The target is a cytochrome c-type biogenesis protein H Ig-like domain-containing protein: MSPSAEQASAETAPDEAGAISGTIRLSPEFKTRVPGNAYLYLIARERADGGPPYALKRVPLPQFPYSFTMGQADVGQMFGDGIVMAEIPEMYLIARIDQDGMAMAQPGDLEGTCLQNPIAGGARNLEIVINRAY

The starting design is a 64-residue minibinder: SRRARYEFLQNVYAHLGAFGVPAEQIRAFKKAEPEARREVLEWLKKNVSGKAAESFIRRFEKAQ

Structure prediction before any mutation:
Amino acid sequence: MSPSAEQASAETAPDEAGAISGTIRLSPEFKTRVPGNAYLYLIARERADGGPPYALKRVPLPQFPYSFTMGQADVGQMFGDGIVMAEIPEMYLIARIDQDGMAMAQPGDLEGTCLQNPIAGGARNLEIVINRAY
Amino acid sequence: SRRARYEFLQNVYAHLGAFGVPAEQIRAFKKAEPEARREVLEWLKKNVSGKAAESFIRRFEKAQ
């Protein structure tokens, strides 16, 4: 009997009802193409093809697979009034590996889109595979 | 703290990039060049829309 498998996932989300969580994987063909000083950006945005982010999280490049959580704290320090993650009915989540610190698509960046997009606040067990290069 | 302020600014720059603000305008804003803030604000008002954009623009305008 192995209870540790039940706790292998990052199920400790913030107590916020709107927090989203899941796993980011790096497609095998990109294992050798990841820049050494890059950052991982999680971007939950209004439209599939871009548009304003509802939330953004910037982390030092982790090992993959990477378990993530995004909650109200990630709604951005410059805005929070009027944006409640738990109340967002539809958003599009992507993950991007970027060296420049600007979280915009530029040559050399790696990206993946959430398989479950579009998602609502509170979505769990989300899956993102970084499988595209710019 | 100085570290917290640095991380806050990195988050702001990342948001500008995610909105699609041209990289050179973001760099000018990072350097605090004259008019850079106003040019970024004008770009945002002209090129982005939606609830998230309006919230960000409102806060961006009020922040110095």
């Amino acid at each position: 009997m192995s209870p540790s498998a039940e706790q292998a996932s990052a199920e400790t989300a913030p107590d916020e009802a709107g927090a989203i969580s899941g796993t980011i994987r790096l497609s095998p063909e990109f294992k050798t193409r990841v820049p050494g000083n890059a950052y991982l950006y999680l971007i939950a945005r209004e439209r599939a093809d871009g548009g304003p982010p509802y939330a953004l999280k910037r982390v030092p490049l982790p090992q993959f697979p990477y378990s993530f959580t995004m909650g109200q704290a990630d709604v951005g320090q410059m805005f929070g009034d009027g944006i409640v993650m738990a109340e967002i009915p539809e958003m599009y989540l992507i993950a991007r590996i970027d060296q420049d610190g600007m979280a915009m698509a530029q040559p050399g960046d790696l990206e993946g889109t959430c398989l479950q997009n579009p998602i609502a606040g509170g979505a769990r067990n989300l899956e993102i595979v970084i499988n595209r290069a710019y | 703290s100085r570290r917290a302020r640095y991380e806050f600014l990195q988050n702001v720059y990342a948001h500008l990039g995610a909105f699609g603000v041209p990289a050179e305008q973001i760099r000018a804003f990072k350097k605090a060049e004259p008019e850079a803030r106003r040019e970024v604000l004008e770009w945002l008002k002209k090129n982005v829309s939606g609830k998230a954009a309006e919230s960000f623009i409102r806060r961006f305008e009020k922040a110095q």

The binder's helix 1 lies across target Y41, P52, P53, L56 and R58, and shares target M78 and F79 with helix 4. Helix 2 reaches the target loop carrying M102. All structures and outcomes here are computed predictions rather than laboratory measurements. Each variant is compared with the baseline, the best design so far, and substitutions always refer to the binder.

## Variant 1: A23E

A23, in helix 2, only grazes target M102, M104 and Q106. With glutamate, predicted affinity is essentially unchanged, and the baseline stays. E23 rests against M102 and hydrogen-bonds to Q106, but binder F60 loses target M78, possibly offsetting the gain.

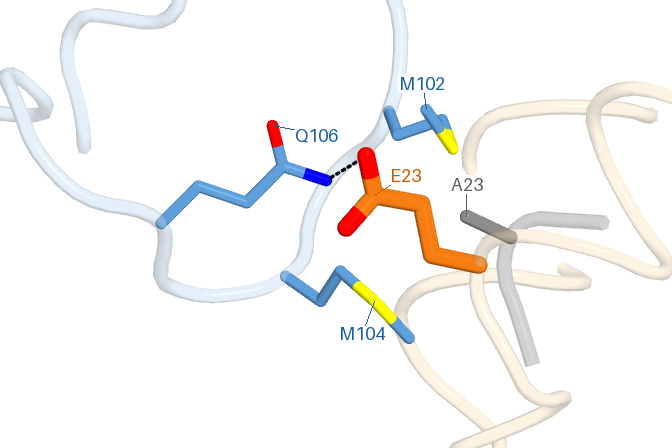
A23E beside target M102, M104 and Q106, with the old side chain gray, the new one orange and target residues blue. Throughout, dashed lines are the polar contacts of just the one model drawn; the description keeps to bonds found in a majority of the models.

## Variant 2: A14H

A14, in helix 1, sits against target Y41 and L56. Histidine is expected to hurt. The variant cannot be placed reliably, perhaps because a ring needs more room than this spot offers.

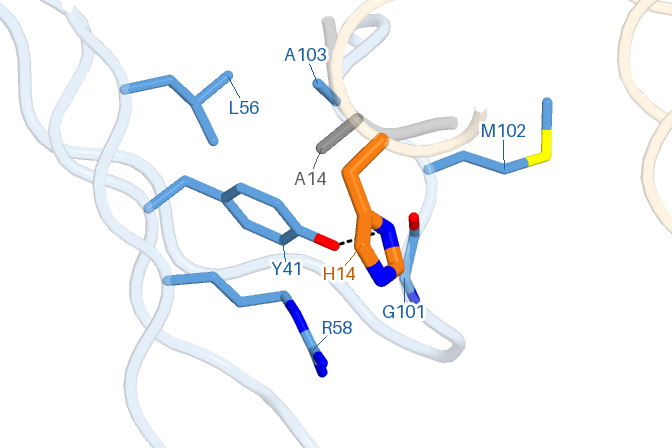
A14H near target Y41, L56 and R58.

## Variant 3: N11R, H15F, A23E

N11 brushes target L56 and G76, H15 contacts L56 and F79, and A23 grazes the M102 loop. The modelled interface improves, making this the baseline. R11 hydrogen-bonds to the target backbone at A73 and V75, while F15 covers target P53, A55, L56 and G76. E23 engages target M102, M104 and Q106 despite the nearby negative D100. Since A23E alone was neutral, the helix 1 changes probably contribute.

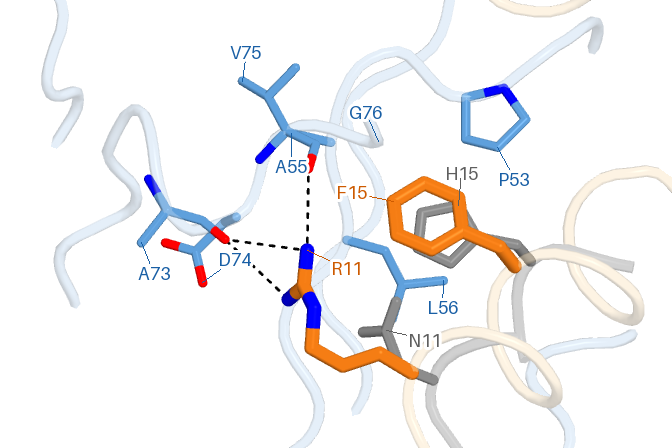
H15F and N11R with target P53, L56, A73 and V75.

## Variant 4: G17D

G17, in helix 1, lightly touches target A103 and M104. Predicted affinity decreases. D17 hydrogen-bonds to both residues' backbones and contacts target M102, which binder E23 loses. Stripping water from the carboxylate may cost more than those bonds repay.

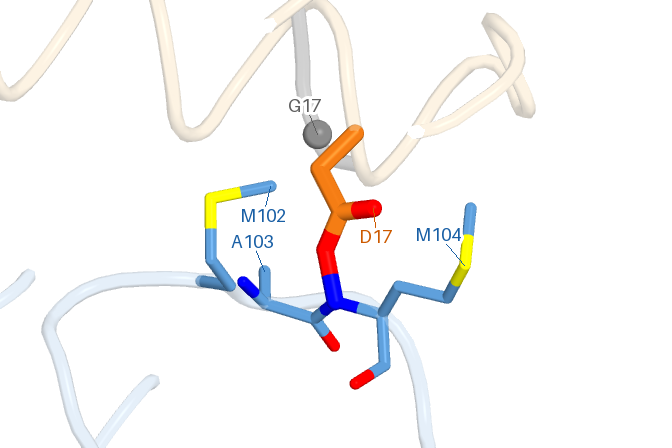
G17D beside target M102, A103 and M104.

## Variant 5: R11F, A18R

In helix 1, R11 bonds to the backbone of target A73 and V75, and A18 rests on target P53. This pair is predicted to bind far more weakly, with no dependable pose. Phenylalanine cannot keep those hydrogen bonds, and arginine may crowd P53.

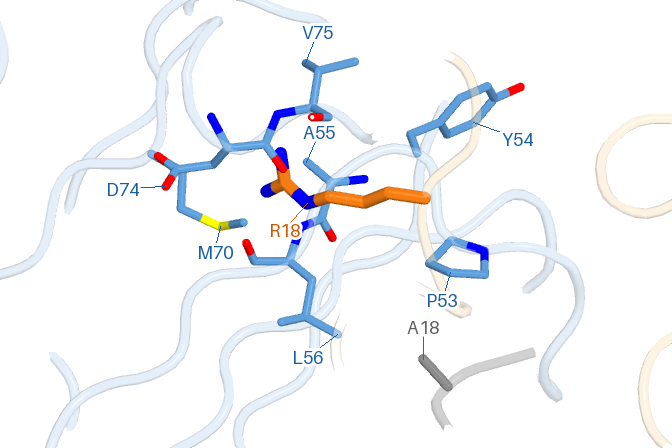
A18R overlaid on the baseline pose, near target P53, Y54 and L56.

## Variant 6: F56Y, R58L

In this baseline's helix 4, F56 has no consistent partner, while binder R58 forms a salt bridge with target D81. The modelled interface deteriorates sharply, and the placement becomes uncertain. Losing the salt bridge is a plausible cause, though the added hydroxyl could also matter.

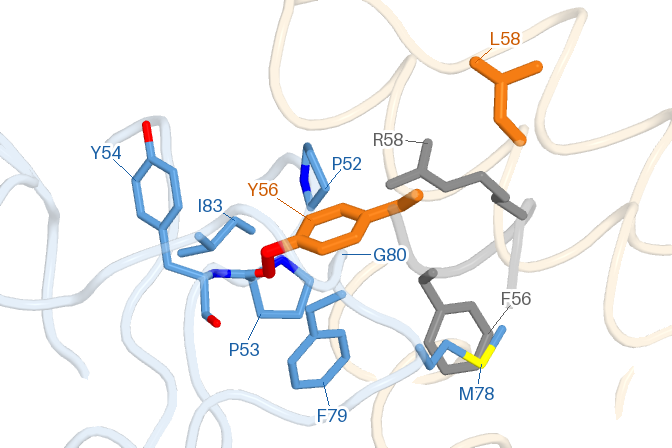
F56Y and R58L with target M78, F79 and I83.

## Variant 7: F19L, E23D, R58K

F19 lies against target P52 and P53, E23 meets M102, M104 and Q106, and binder R58 pairs with D81. Together the substitutions are expected to hurt. No reliable pose emerges, but each shortens a side chain and could leave its partners out of reach.

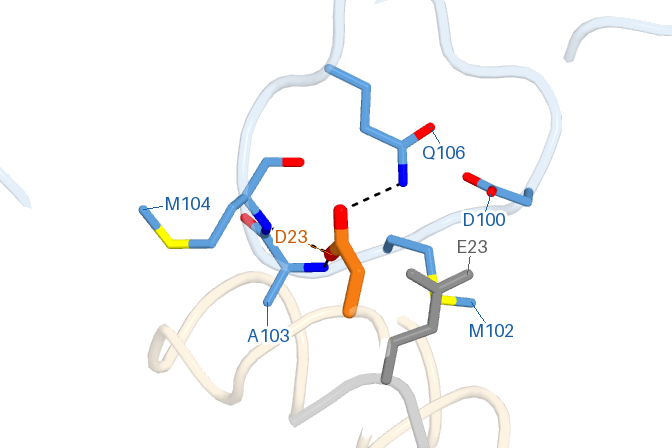
E23D near target D100, M102, M104 and Q106.

## Variant 8: A14T

The methyl group of A14 nestles against target Y41 and L56. With threonine, predicted affinity decreases steeply, and the binder has no clear placement. Since histidine also hurts, limited space is the likely explanation.

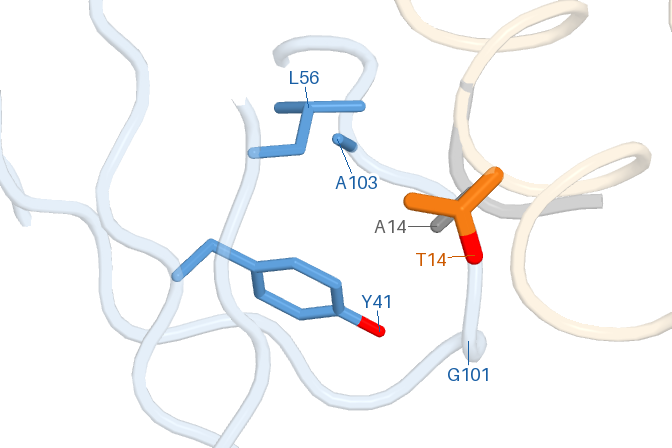
A14T beside target Y41 and L56.

## Variant 9: E23A, K51E

E23 contacts target M102, M104 and Q106, while K51, in helix 4, skims target E46 and I83. The variant is predicted to bind more weakly, and its pose is unresolved. Alanine gives up the Q106 hydrogen bond, and E51 might repel E46, so either could be responsible.

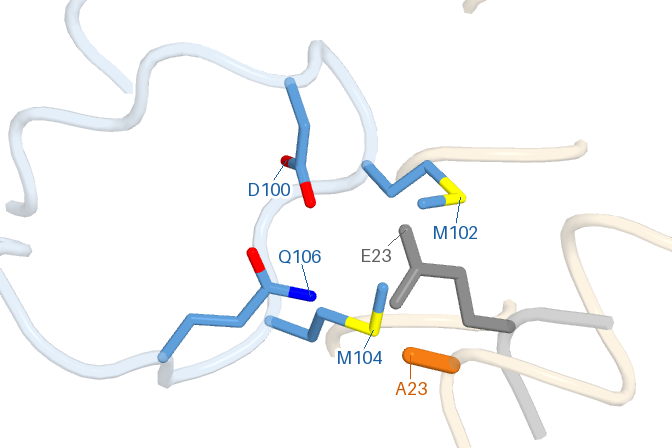
E23A near target M102, M104 and Q106.

## Variant 10: R11L, S55A

R11 hydrogen-bonds to target A73 and V75, and S55, in helix 4, only brushes target D81 and I83. Predicted affinity increases, and both substitutions carry forward. L11 now leans on target Q77 and binder A55 on target F79, while binder F15 gains M78 and F79. More nonpolar cover for this target helix may outweigh the lost hydrogen bonds.

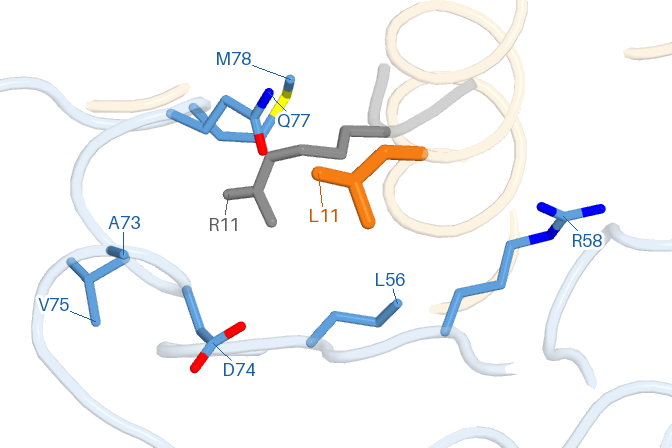
R11L with target A73, V75, Q77 and M78.

## Variant 11: F15H, E42D, R59E

F15 touches target P53, A55, L56, M78 and F79. E42, in helix 3, has no regular partner, and R59, in helix 4, contacts target M78 and the Q77 backbone. The combination is expected to help and becomes the baseline. The restored H15 keeps L56, M78 and F79, D42 remains unengaged, and E59 lies along target M78, F79 and G80. Binder A55 also gains target G82. Helix 4 may fit better, though no single substitution can be credited.

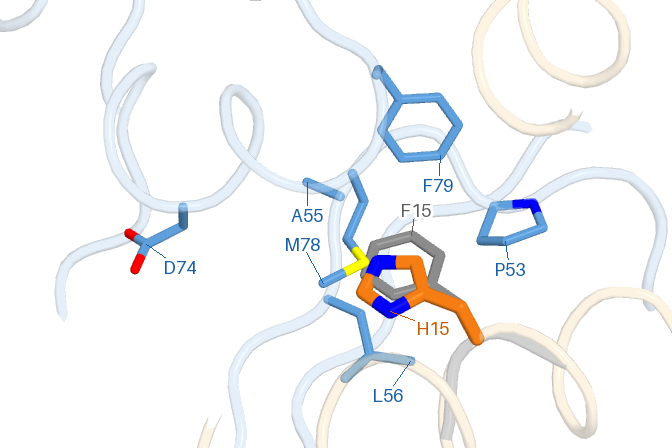
F15H among target L56, M78 and F79.

## Variant 12: A52M

A52, in helix 4, sits on target Y54. With methionine, the modelled interface deteriorates markedly. M52 reaches target P52, Y54, F79 and I83, but binder A55 loses G82. The extra bulk may shift helix 4, so additional contacts need not mean a better fit.

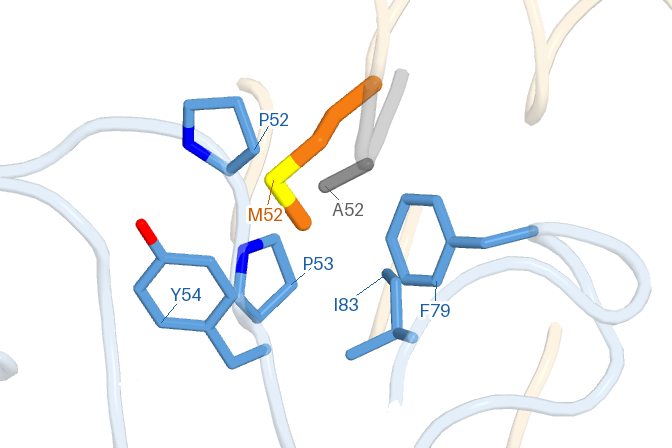
A52M with target P52, Y54, F79 and I83.

## Variant 13: F8Y

F8, in helix 1, rests against target Q77 and M78. The tyrosine variant is predicted to bind more tightly and becomes the baseline. Y8 keeps the same partners, so the contacts do not explain the gain.

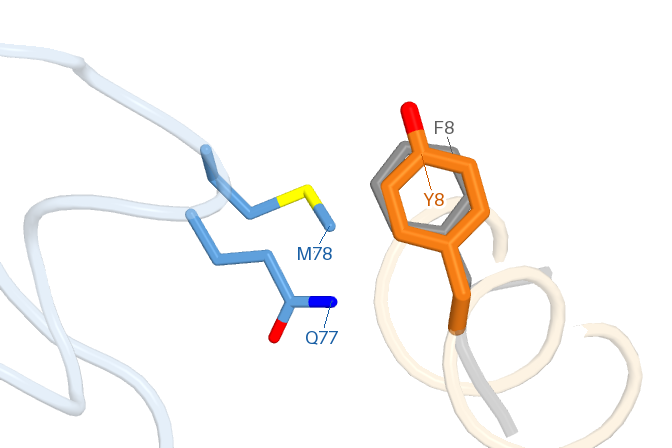
F8Y beside target Q77 and M78.

## Variant 14: F19R, R27Y, A52M

F19 covers target P52, P53 and F79, R27 in helix 2 touches M102, and A52 meets Y54. Predicted affinity decreases greatly, leaving no trustworthy pose. A52M already hurt alone, and putting a charge on the nonpolar patch under F19 may compound that.

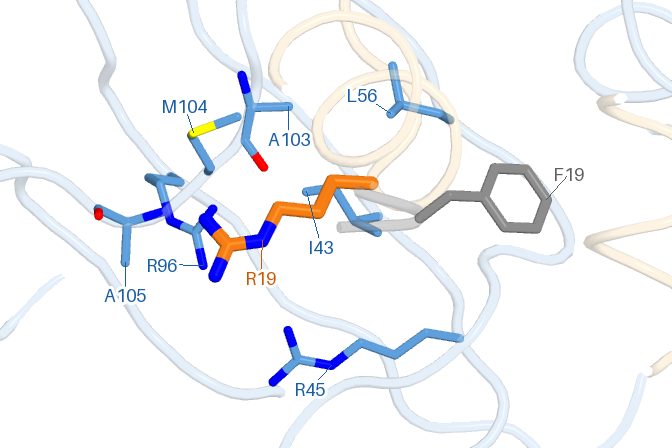
F19R overlaid on the baseline pose, near target I43, R45 and R96.

## Variant 15: L11F, A18L, E59L

L11 now only skims target L56, R58, Q77 and M78. A18 sits on target P53, and E59 spans M78 to G80. These substitutions are expected to hurt badly. The pose is uncertain, but crowding at position 18 is one possible cause.

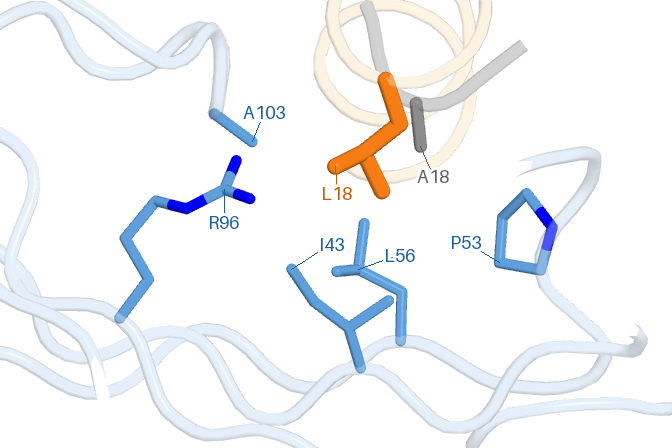
A18L near target I43, P53 and L56.

## Variant 16: Y13L, R27F, K30M

R27 leans on target M102, while Y13 in helix 1 and K30 in helix 2 graze the same loop. The variant is predicted to bind much more weakly. L13 still brushes M102, F27 keeps it, and M30 has no lasting contact. Binder E23 loses M102, while I26 gains target M104. These modest shifts do not account for so large a drop.

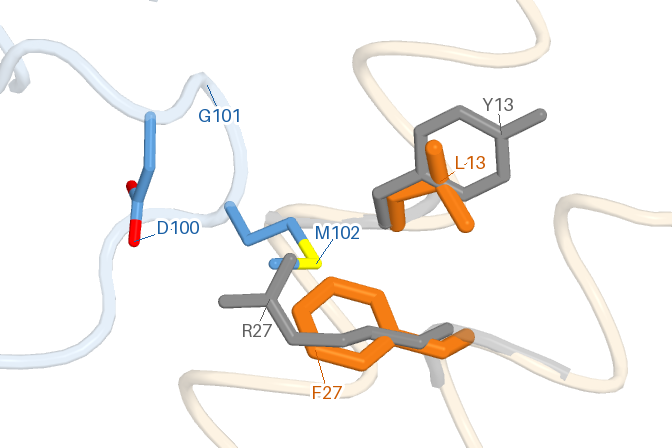
R27F and Y13L with target D100, G101 and M102.

## Variant 17: E7R, A18M, K30F

E7, in helix 1, forms a salt bridge with target R58, A18 contacts P53, and K30 grazes D100 and M102. The modelled interface deteriorates severely, with no settled pose. R7 probably repels target R58, and methionine may be too large for position 18.

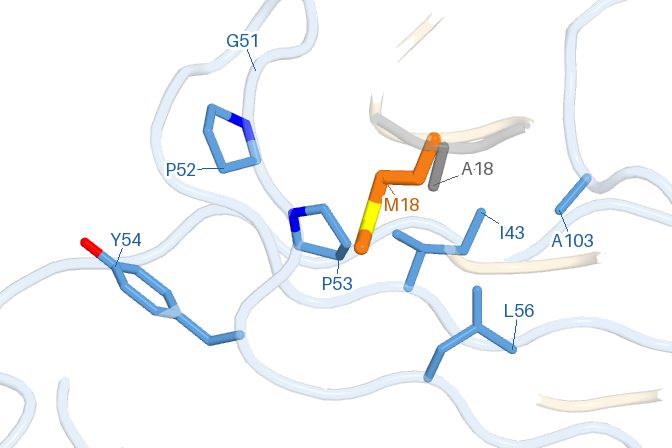
A18M overlaid on the baseline pose, near target P52, P53 and L56.

## The final design

The best design is variant 13, predicted to bind far more tightly than the start: SRRARYEYLQLVYAHLGAFGVPEEQIRAFKKAEPEARREVLDWLKKNVSGKAAEAFIREFEKAQ

It carries F8Y, N11L, A23E, E42D, S55A and R59E, and its interface is modelled with confidence.

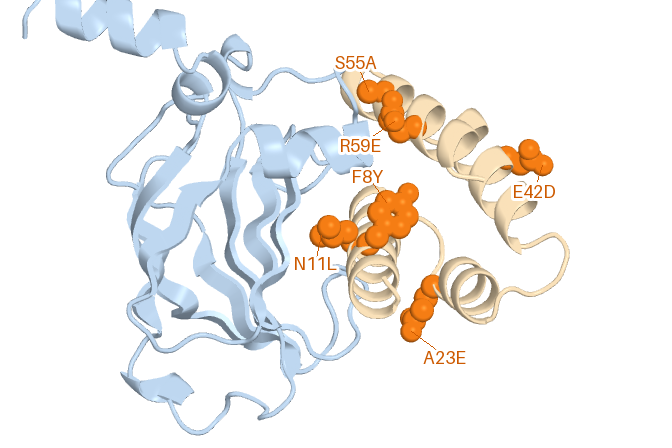
The final complex, with the target pale blue, the binder pale orange and side chains that differ from the start as orange spheres.

## What this target wants

The predictions favor surrounding target M78 and F79 with binder Y8, V12, H15, F19, A55, F56 and E59, mostly rings and small nonpolar groups. Tyrosine is preferred to phenylalanine at position 8, whereas L11, A55 and E59 are supported only in combinations.

They also favor alanine at binder positions 14 and 52, facing target Y41, L56 and Y54. The same probably holds at 18, over target P53, although larger residues there always came with other substitutions. Toward the edges, the favored design keeps an acidic E7 opposite target R58 and sets E23, I26 and R27 against target M102.

The modelled results argue against enlarging those alanines, putting aspartate at 17, or swapping several charged edge residues for hydrophobic ones.